Designing a minibinder against an OmpA-like domain

A leucine ringed by arginines sits at the centre of this site, on a helix of an OmpA-like domain-containing protein from Rhodospirillales. All structures and binding effects described here are computed, not measured.

Target sequence: MPPAAAARETAPRAIDGGFSLPFPAGGSDLADQARGQLAPIVQRLKADDGLRVQLMAYAAGDGSSSSQARRVSLSRALAVRSYLIEQGIRSTRMDVRALGDTNRDGSADRVDVRIVGR

Starting binder, 69 residues: SEEDELSFKQFVQLFEWLLEQFGENGGEIIAELKQLDENDPEVKKILYKIFDILYEKLQEKMREEEEEQ

A model of the two together, with the target as the first chain:
Amino acid sequence: MPPAAAARETAPRAIDGGFSLPFPAGGSDLADQARGQLAPIVQRLKADDGLRVQLMAYAAGDGSSSSQARRVSLSRALAVRSYLIEQGIRSTRMDVRALGDTNRDGSADRVDVRIVGR
Amino acid sequence: SEEDELSFKQFVQLFEWLLEQFGENGGEIIAELKQLDENDPEVKKILYKIFDILYEKLQEKMREEEEEQ
């Protein structure tokens, strides 16, 4: 006698293949090496129009105010976004989150890039 | 140091993106921002303040959208 069917999912699914792009302290320019690291993400997004990408950017704060970290983190997210647009990914498939100095782990200067399902 | 590590062009791009998140085409506002003297420290202070206001409004908007899920 089979048990009842599993509950239907109600939350967005993260798809493996996310990774972090480190940035130098205070910088938001996307280096050539980082652009190369984004190639598999671009390929997956082109292969499946149902996928979205989440860009979660962080910056180390200066210890007195979150304002600078917010600006730098947004600039980092937008640099990655601009590159993905140049590669043919529509901006409507991108979720940008500029998280400033709210990082709770050890790597504070980065953009996390995650492919997510609908 | 309190020096911003973003160029003025990068800073204007932040405003452009922020305004788009509220459903506005900020072309007139962006055009006015580009006429400001980027080397005037009082302009810089005002722009940082406006950025913080828009950033907070965006965070509030995003929290409200998540709570509606």

That leucine is the target's L74. The binder's first helix meets it with L14, W17 and L18, while its third helix runs past target R71 and R70 toward a strand carrying R97 and A98. Each step tests substitutions on the current lead, the best design so far, beginning with the starting binder.

1. I only have budget for variants that improve binding. Does Y55M+Q59E qualify? Prediction: It doesn't; binding goes down sharply. In the binder's third helix, Y55 rests against target R70 and A98 and hydrogen-bonds to the A98 backbone. Methionine keeps only the R70 contact. E59 gains a salt bridge to R70, which apparently cannot make up for what the pair loses.

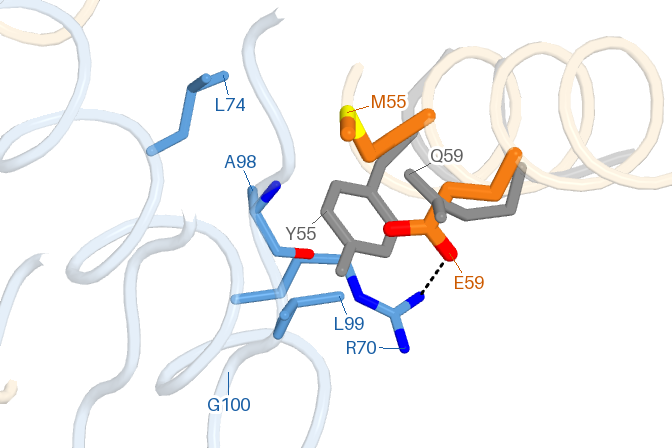
Y55M+Q59E near target R70, L74 and A98, with old side chains gray, new ones orange and target residues blue. These views use one predicted model apiece and draw its polar contacts as dashes; only those that persist from model to model count as bonds in the text.

2. What happens to binding of the target when the binder carries E24I+Y48N? Prediction: Binding probably deteriorates greatly. The third-helix Y48 lies against target R71, which the shorter asparagine only grazes here. Loop position 24 has no lasting target contact in either form, and binder Q10 loses its hydrogen bond to target D29. Either substitution could be responsible.

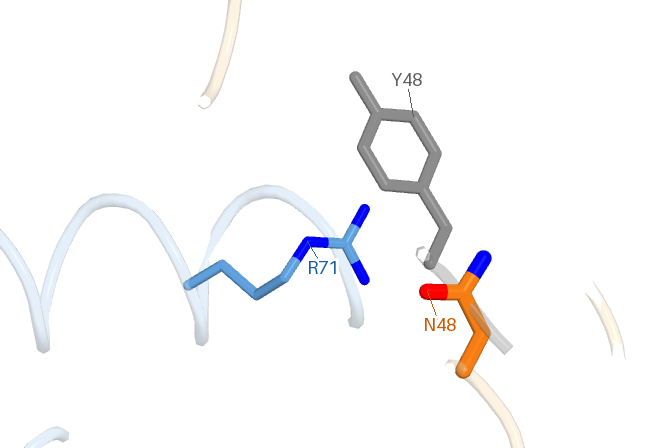
Y48N beside target R71.

3. Would one anticipate the E5N+E24I+Y55F variant to bind less well than the current lead? Prediction: Yes, much weaker binding is anticipated. F55 still lies against target R70 and A98 but lacks the hydroxyl to bond with the A98 backbone, a plausible cost. The loop substitutions may also matter, although N5 only brushes target G26 and Q68, and I24 makes no stable contact.

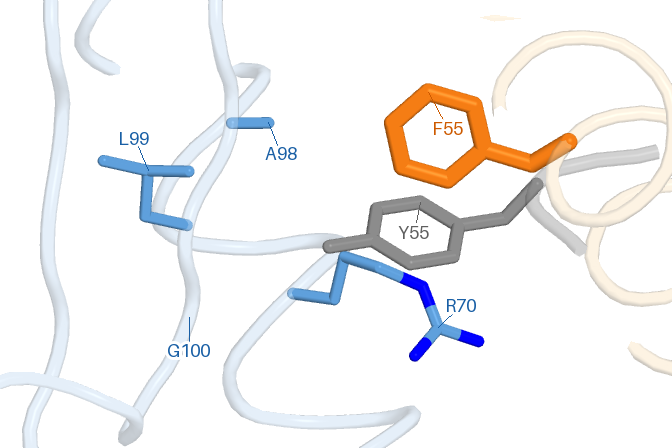
Y55F near target R70, A98, L99 and G100.

4. With a budget only for better binders, does E5A+L14M+W17Y qualify? Prediction: It doesn't; binding is about flat. In the first helix, M14 keeps leucine's contacts with target R71, L74 and S75, and Y17 keeps tryptophan's with L74, L78, R81 and V96. A5 merely skims target G26. This patch appears to accept other side chains of similar character.

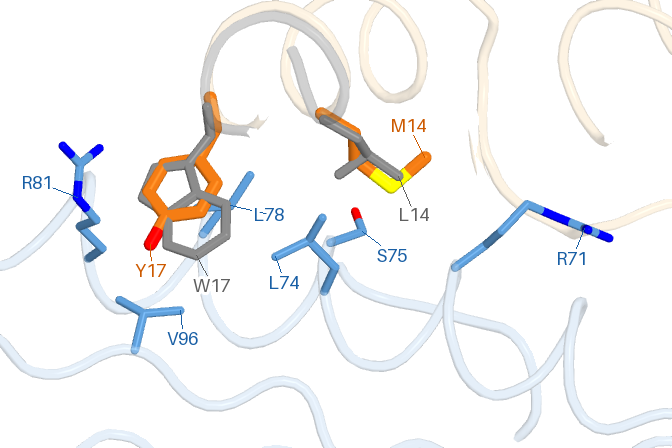
L14M+W17Y against target R71, L74, S75, L78, R81 and V96.

5. What happens to binding when the binder carries L14S+M62R? Prediction: Binding probably deteriorates. Small, polar S14 reaches only target L74, giving up R71 and S75. In the third helix, R62 keeps methionine's contact with target R97, now between like charges, and adds a salt bridge to D95 and a hydrogen bond to the V96 backbone. The lost nonpolar bulk at position 14 may outweigh these additions.

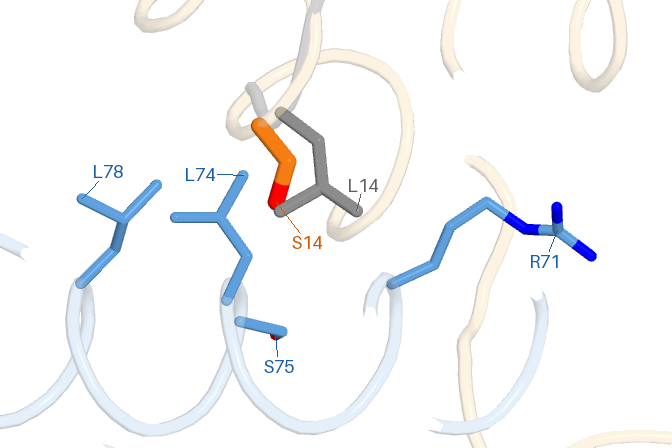
L14S near target R71, L74, S75 and L78.

6. Would one expect L6Y+Q10T to bind less well than the current lead? Prediction: Yes, weaker binding is expected. The binder's loop residue L6 nestles against target R71 and S75, whereas tyrosine finds no lasting contact. Nearby, the shorter T10 loses glutamine's hydrogen bond to target D29 and hardly reaches S75. Either loss could contribute.

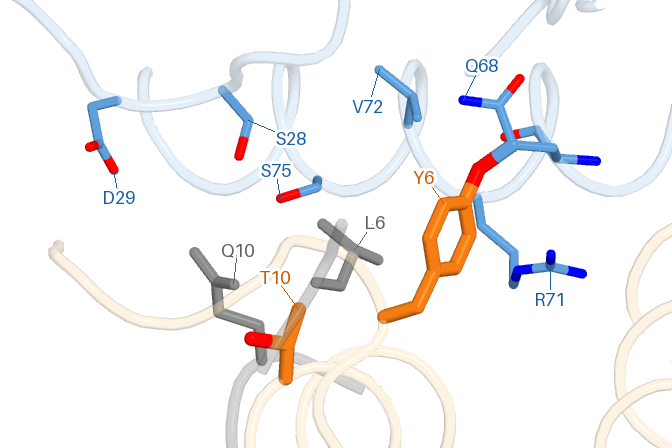
L6Y+Q10T near target D29, R71 and S75.

7. I can only fund improved binding. Does D4N+F51I+Y55R qualify? Prediction: It doesn't; binding drops steeply. No reliable bound arrangement emerges, so the new contacts are unknown. In the current lead, D4 has no stable contact, F51 covers target R70, R71 and L74, and Y55 bonds to A98. Removing both rings while bringing positive charge toward R70 is plausibly harmful.

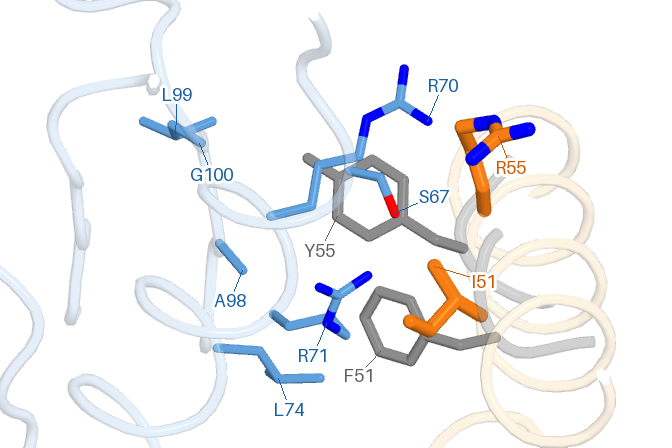
F51I+Y55R laid onto the earlier design's pose, near target R70, R71, L74 and A98.

8. How does binding respond when the binder carries Y48N+Q59E? Prediction: It probably deteriorates. N48 keeps tyrosine's contact with target R71 and adds a hydrogen bond, while E59 loses glutamine's faint touch on target A98. Binder L6, Q10 and L18 let go of target S75, D29 and L74, respectively, yet salt bridges form elsewhere. These mixed changes do not clearly explain the decline.

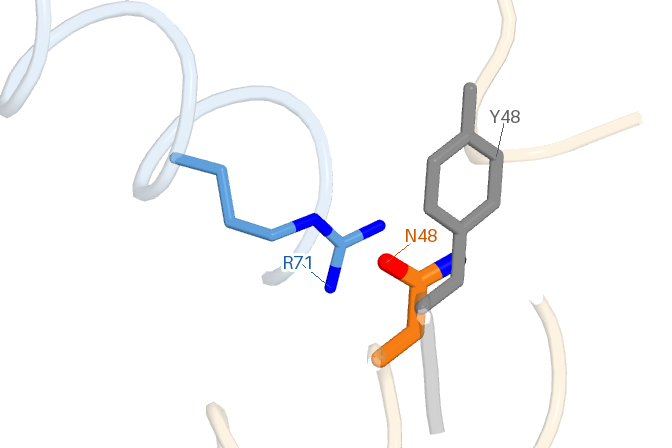
Y48N next to target R71.

9. Would one anticipate E5D+Y55W+E56R to bind less well than the current lead? Prediction: Yes, far weaker binding is anticipated. W55 still meets target R70 and A98 but loses the backbone hydrogen bond. Reversing the charge at binder position 56 removes its salt bridge to R70. Both losses are plausible causes, despite a new contact between binder D5 and target G26.

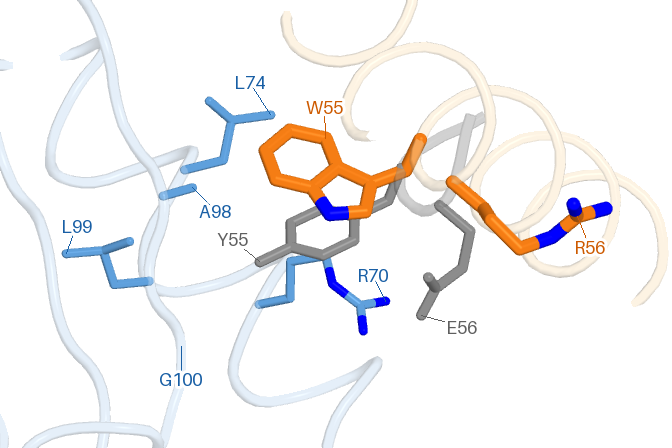
Y55W+E56R near target R70, L74 and A98.

10. If only stronger binders merit the expense, does Q10H+L18A qualify? Prediction: It doesn't; binding falls heavily. The variant cannot be placed on the target with confidence. In the current lead's first helix, Q10 bonds to target D29 and L18 touches L74. Alanine may remove support for the interface or for the binder's own fold, but histidine's share is unknown.

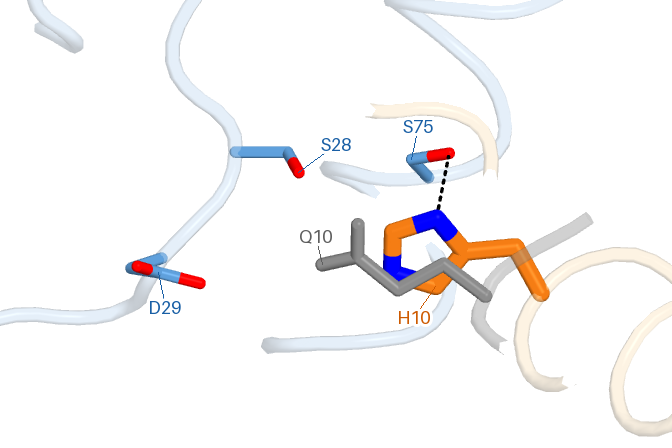
Q10H near target S28, D29 and S75.

11. What happens to binding with E5D+F51W+E56D? Prediction: It probably deteriorates severely. There is no dependable model of this complex, so explanations are tentative. Tryptophan may be too bulky for the space F51 fills against target R70, R71 and L74, and aspartate may be too short to preserve the E56 salt bridge to R70. Binder E5 has no stable contact to lose.

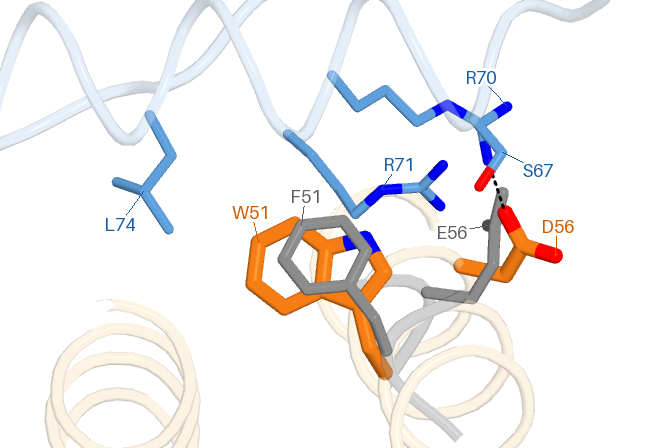
F51W+E56D near target S67, R70, R71 and L74.

12. Would one expect L14M+Y55F to bind less well than the current lead? Prediction: Yes, much weaker binding is expected. M14 keeps leucine's contacts and adds target L78. F55 adds target L74 but loses the bond to the A98 backbone. Since L14M is tolerated in step 4, the missing hydroxyl is the likelier cause.

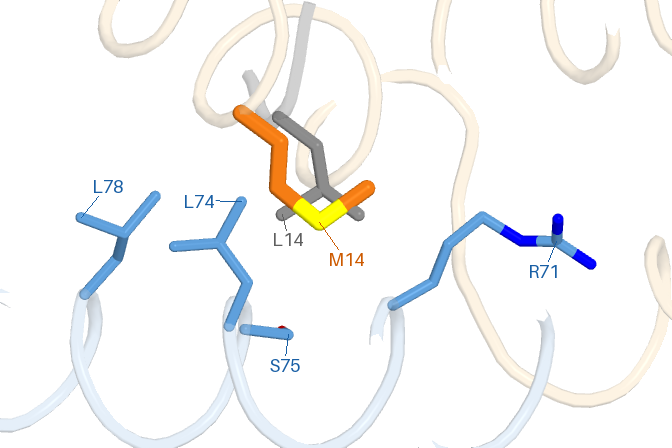
L14M against target R71, L74, S75 and L78.

13. My budget covers only improved binding. Does E5G+W17F+M62R qualify? Prediction: It qualifies; binding goes up. F17 covers target L74, L78, R81 and V96 with a smaller ring than tryptophan's, and R62, like methionine, lies against target R97, despite their shared charge. Position 5 still has no lasting contact, but binder D4 now meets target Q68, perhaps helped by glycine's flexibility, and binder E20 forms a salt bridge to R81. No substitution can be credited alone, and all three carry forward in the current lead.

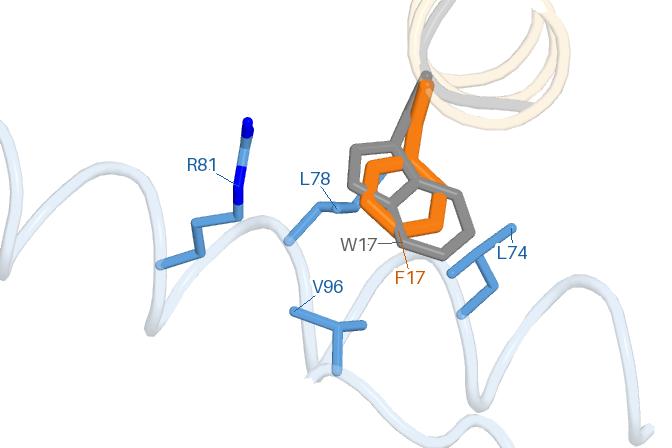
W17F against target L74, L78, R81 and V96.

14. What happens to binding when the binder carries F51I+Q59N? Prediction: Binding probably deteriorates. F51 spans target R70, R71 and L74, while isoleucine reaches only R71, suggesting that the broad ring fits better. N59 just brushes R70, where glutamine has no stable contact. Binder D4 also loses its hold on target Q68 and R71.

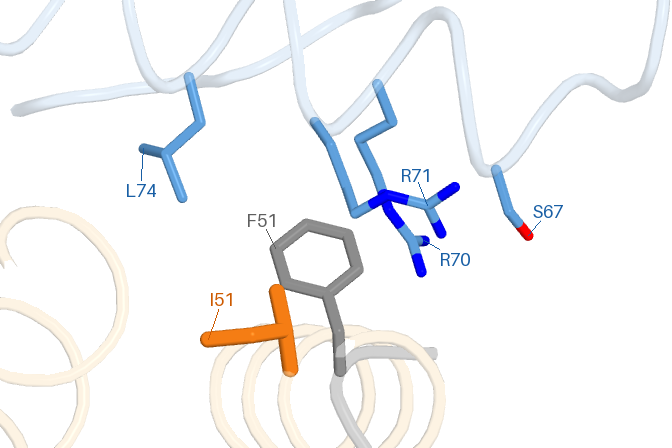
F51I near target S67, R70, R71 and L74.

15. Would one anticipate F22L+Y48N to bind less well than the current lead? Prediction: No; one would anticipate better binding. N48 lies against target R71 as tyrosine does, and its amide adds a hydrogen bond. First-helix position 22 has no lasting target contact before or after. Y48N also appears in the unsuccessful steps 2 and 8, the latter with this same bond, so any benefit seems to depend on the surrounding sequence. Both substitutions join the current lead.

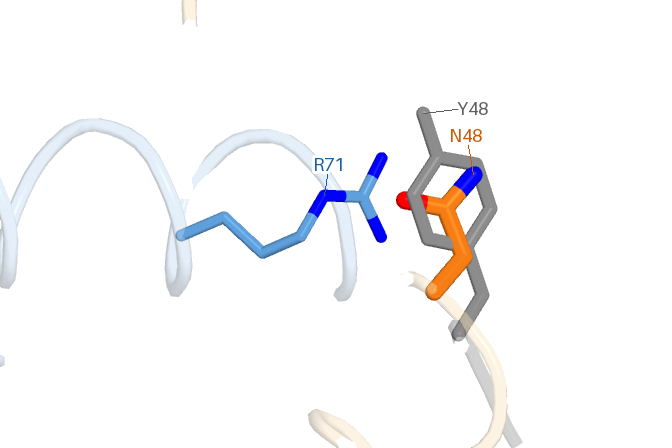
Y48N alongside target R71.

16. With funds only for better binders, does E3V+F11L qualify? Prediction: It doesn't; binding stays roughly level. In the first helix, L11 only grazes target R71, on which phenylalanine rests. In the loop, V3 gives up glutamate's marginal contact with target Q68. Neither contact appears essential.

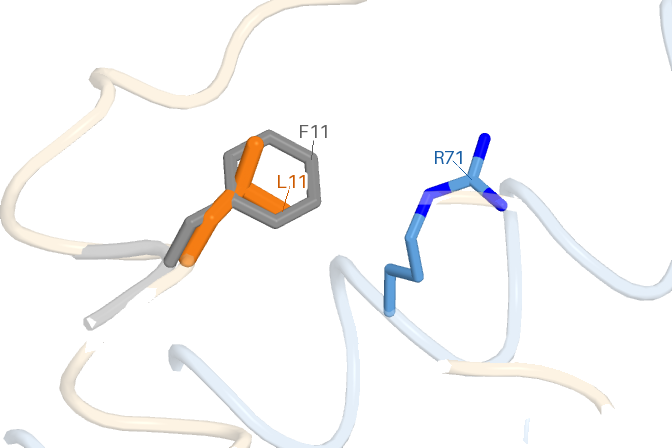
F11L beside target R71.

17. What becomes of binding with S7T+I50L+Y55M? Prediction: It probably deteriorates greatly. M55 keeps tyrosine's contact with target R70 but not the bond to the A98 backbone. The binder shifts, and its E56 and E66 lose their salt bridges to target R70 and R97. Positions 7 and 50 make no stable target contact in either form, though indirect effects are possible.

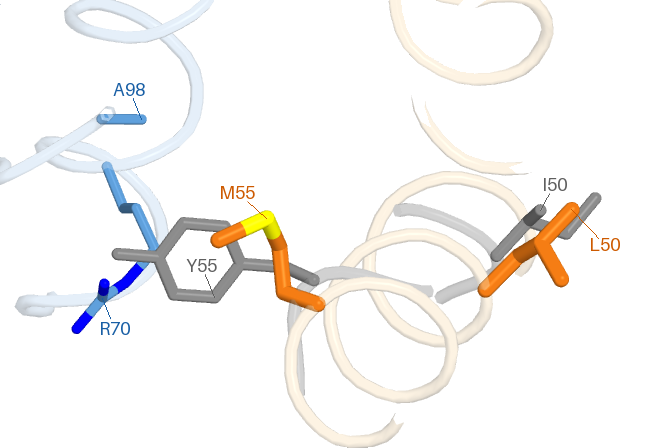
I50L+Y55M with target R70 and A98.

18. Would one expect Y55M+E64K to bind less well than the current lead? Prediction: Yes, far weaker binding is expected. M55 again touches target R70 without bonding to A98, and binder E56 loses its salt bridge to R70. Third-helix position 64 has no lasting contact with either charge, which points to the loss of tyrosine as the likelier cause.

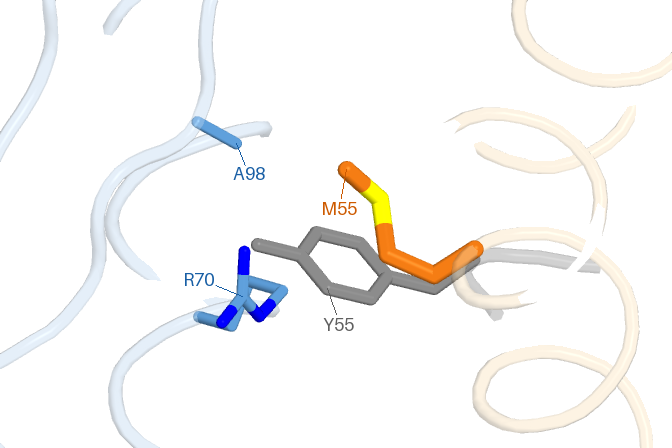
Y55M near target R70 and A98.

The best design comes from step 15. It carries E5G+W17F+F22L+Y48N+M62R, has a confidently modelled interface and is predicted to bind better than the starting binder.

Final sequence: SEEDGLSFKQFVQLFEFLLEQLGENGGEIIAELKQLDENDPEVKKILNKIFDILYEKLQEKRREEEEEQ

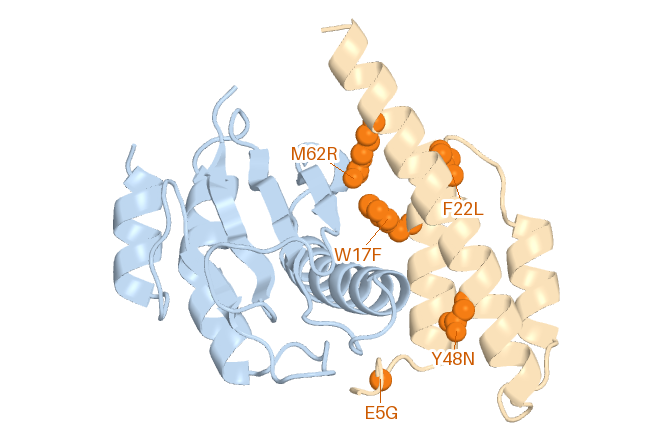
The whole final complex, with the target pale blue, the binder pale orange and side chains that differ from the start as orange spheres.

What does this target want from a binder? The predictions most consistently favor tyrosine at binder position 55, where it lies on target R70 and bonds to the A98 backbone. Every variant replacing it fares far worse, although each carries other substitutions too. Around target L74, they favor phenylalanine at binder position 51, leucine or methionine at 14, an aromatic ring at 17 and probably leucine at 18. Beside target R71, binder L6 seems worth keeping, while the choice of tyrosine or asparagine at 48 depends on context.

Around this nonpolar centre, the favored design pairs acidic side chains with the target's arginines: binder D4 with R71, E20 with R81, E56 with R70 and E66 with R97. The predictions argue against losing the hydroxyl at 55, resizing 51, putting small residues at 14 or 18, or facing target R70 with positive charge, although arginine is accommodated at binder position 62.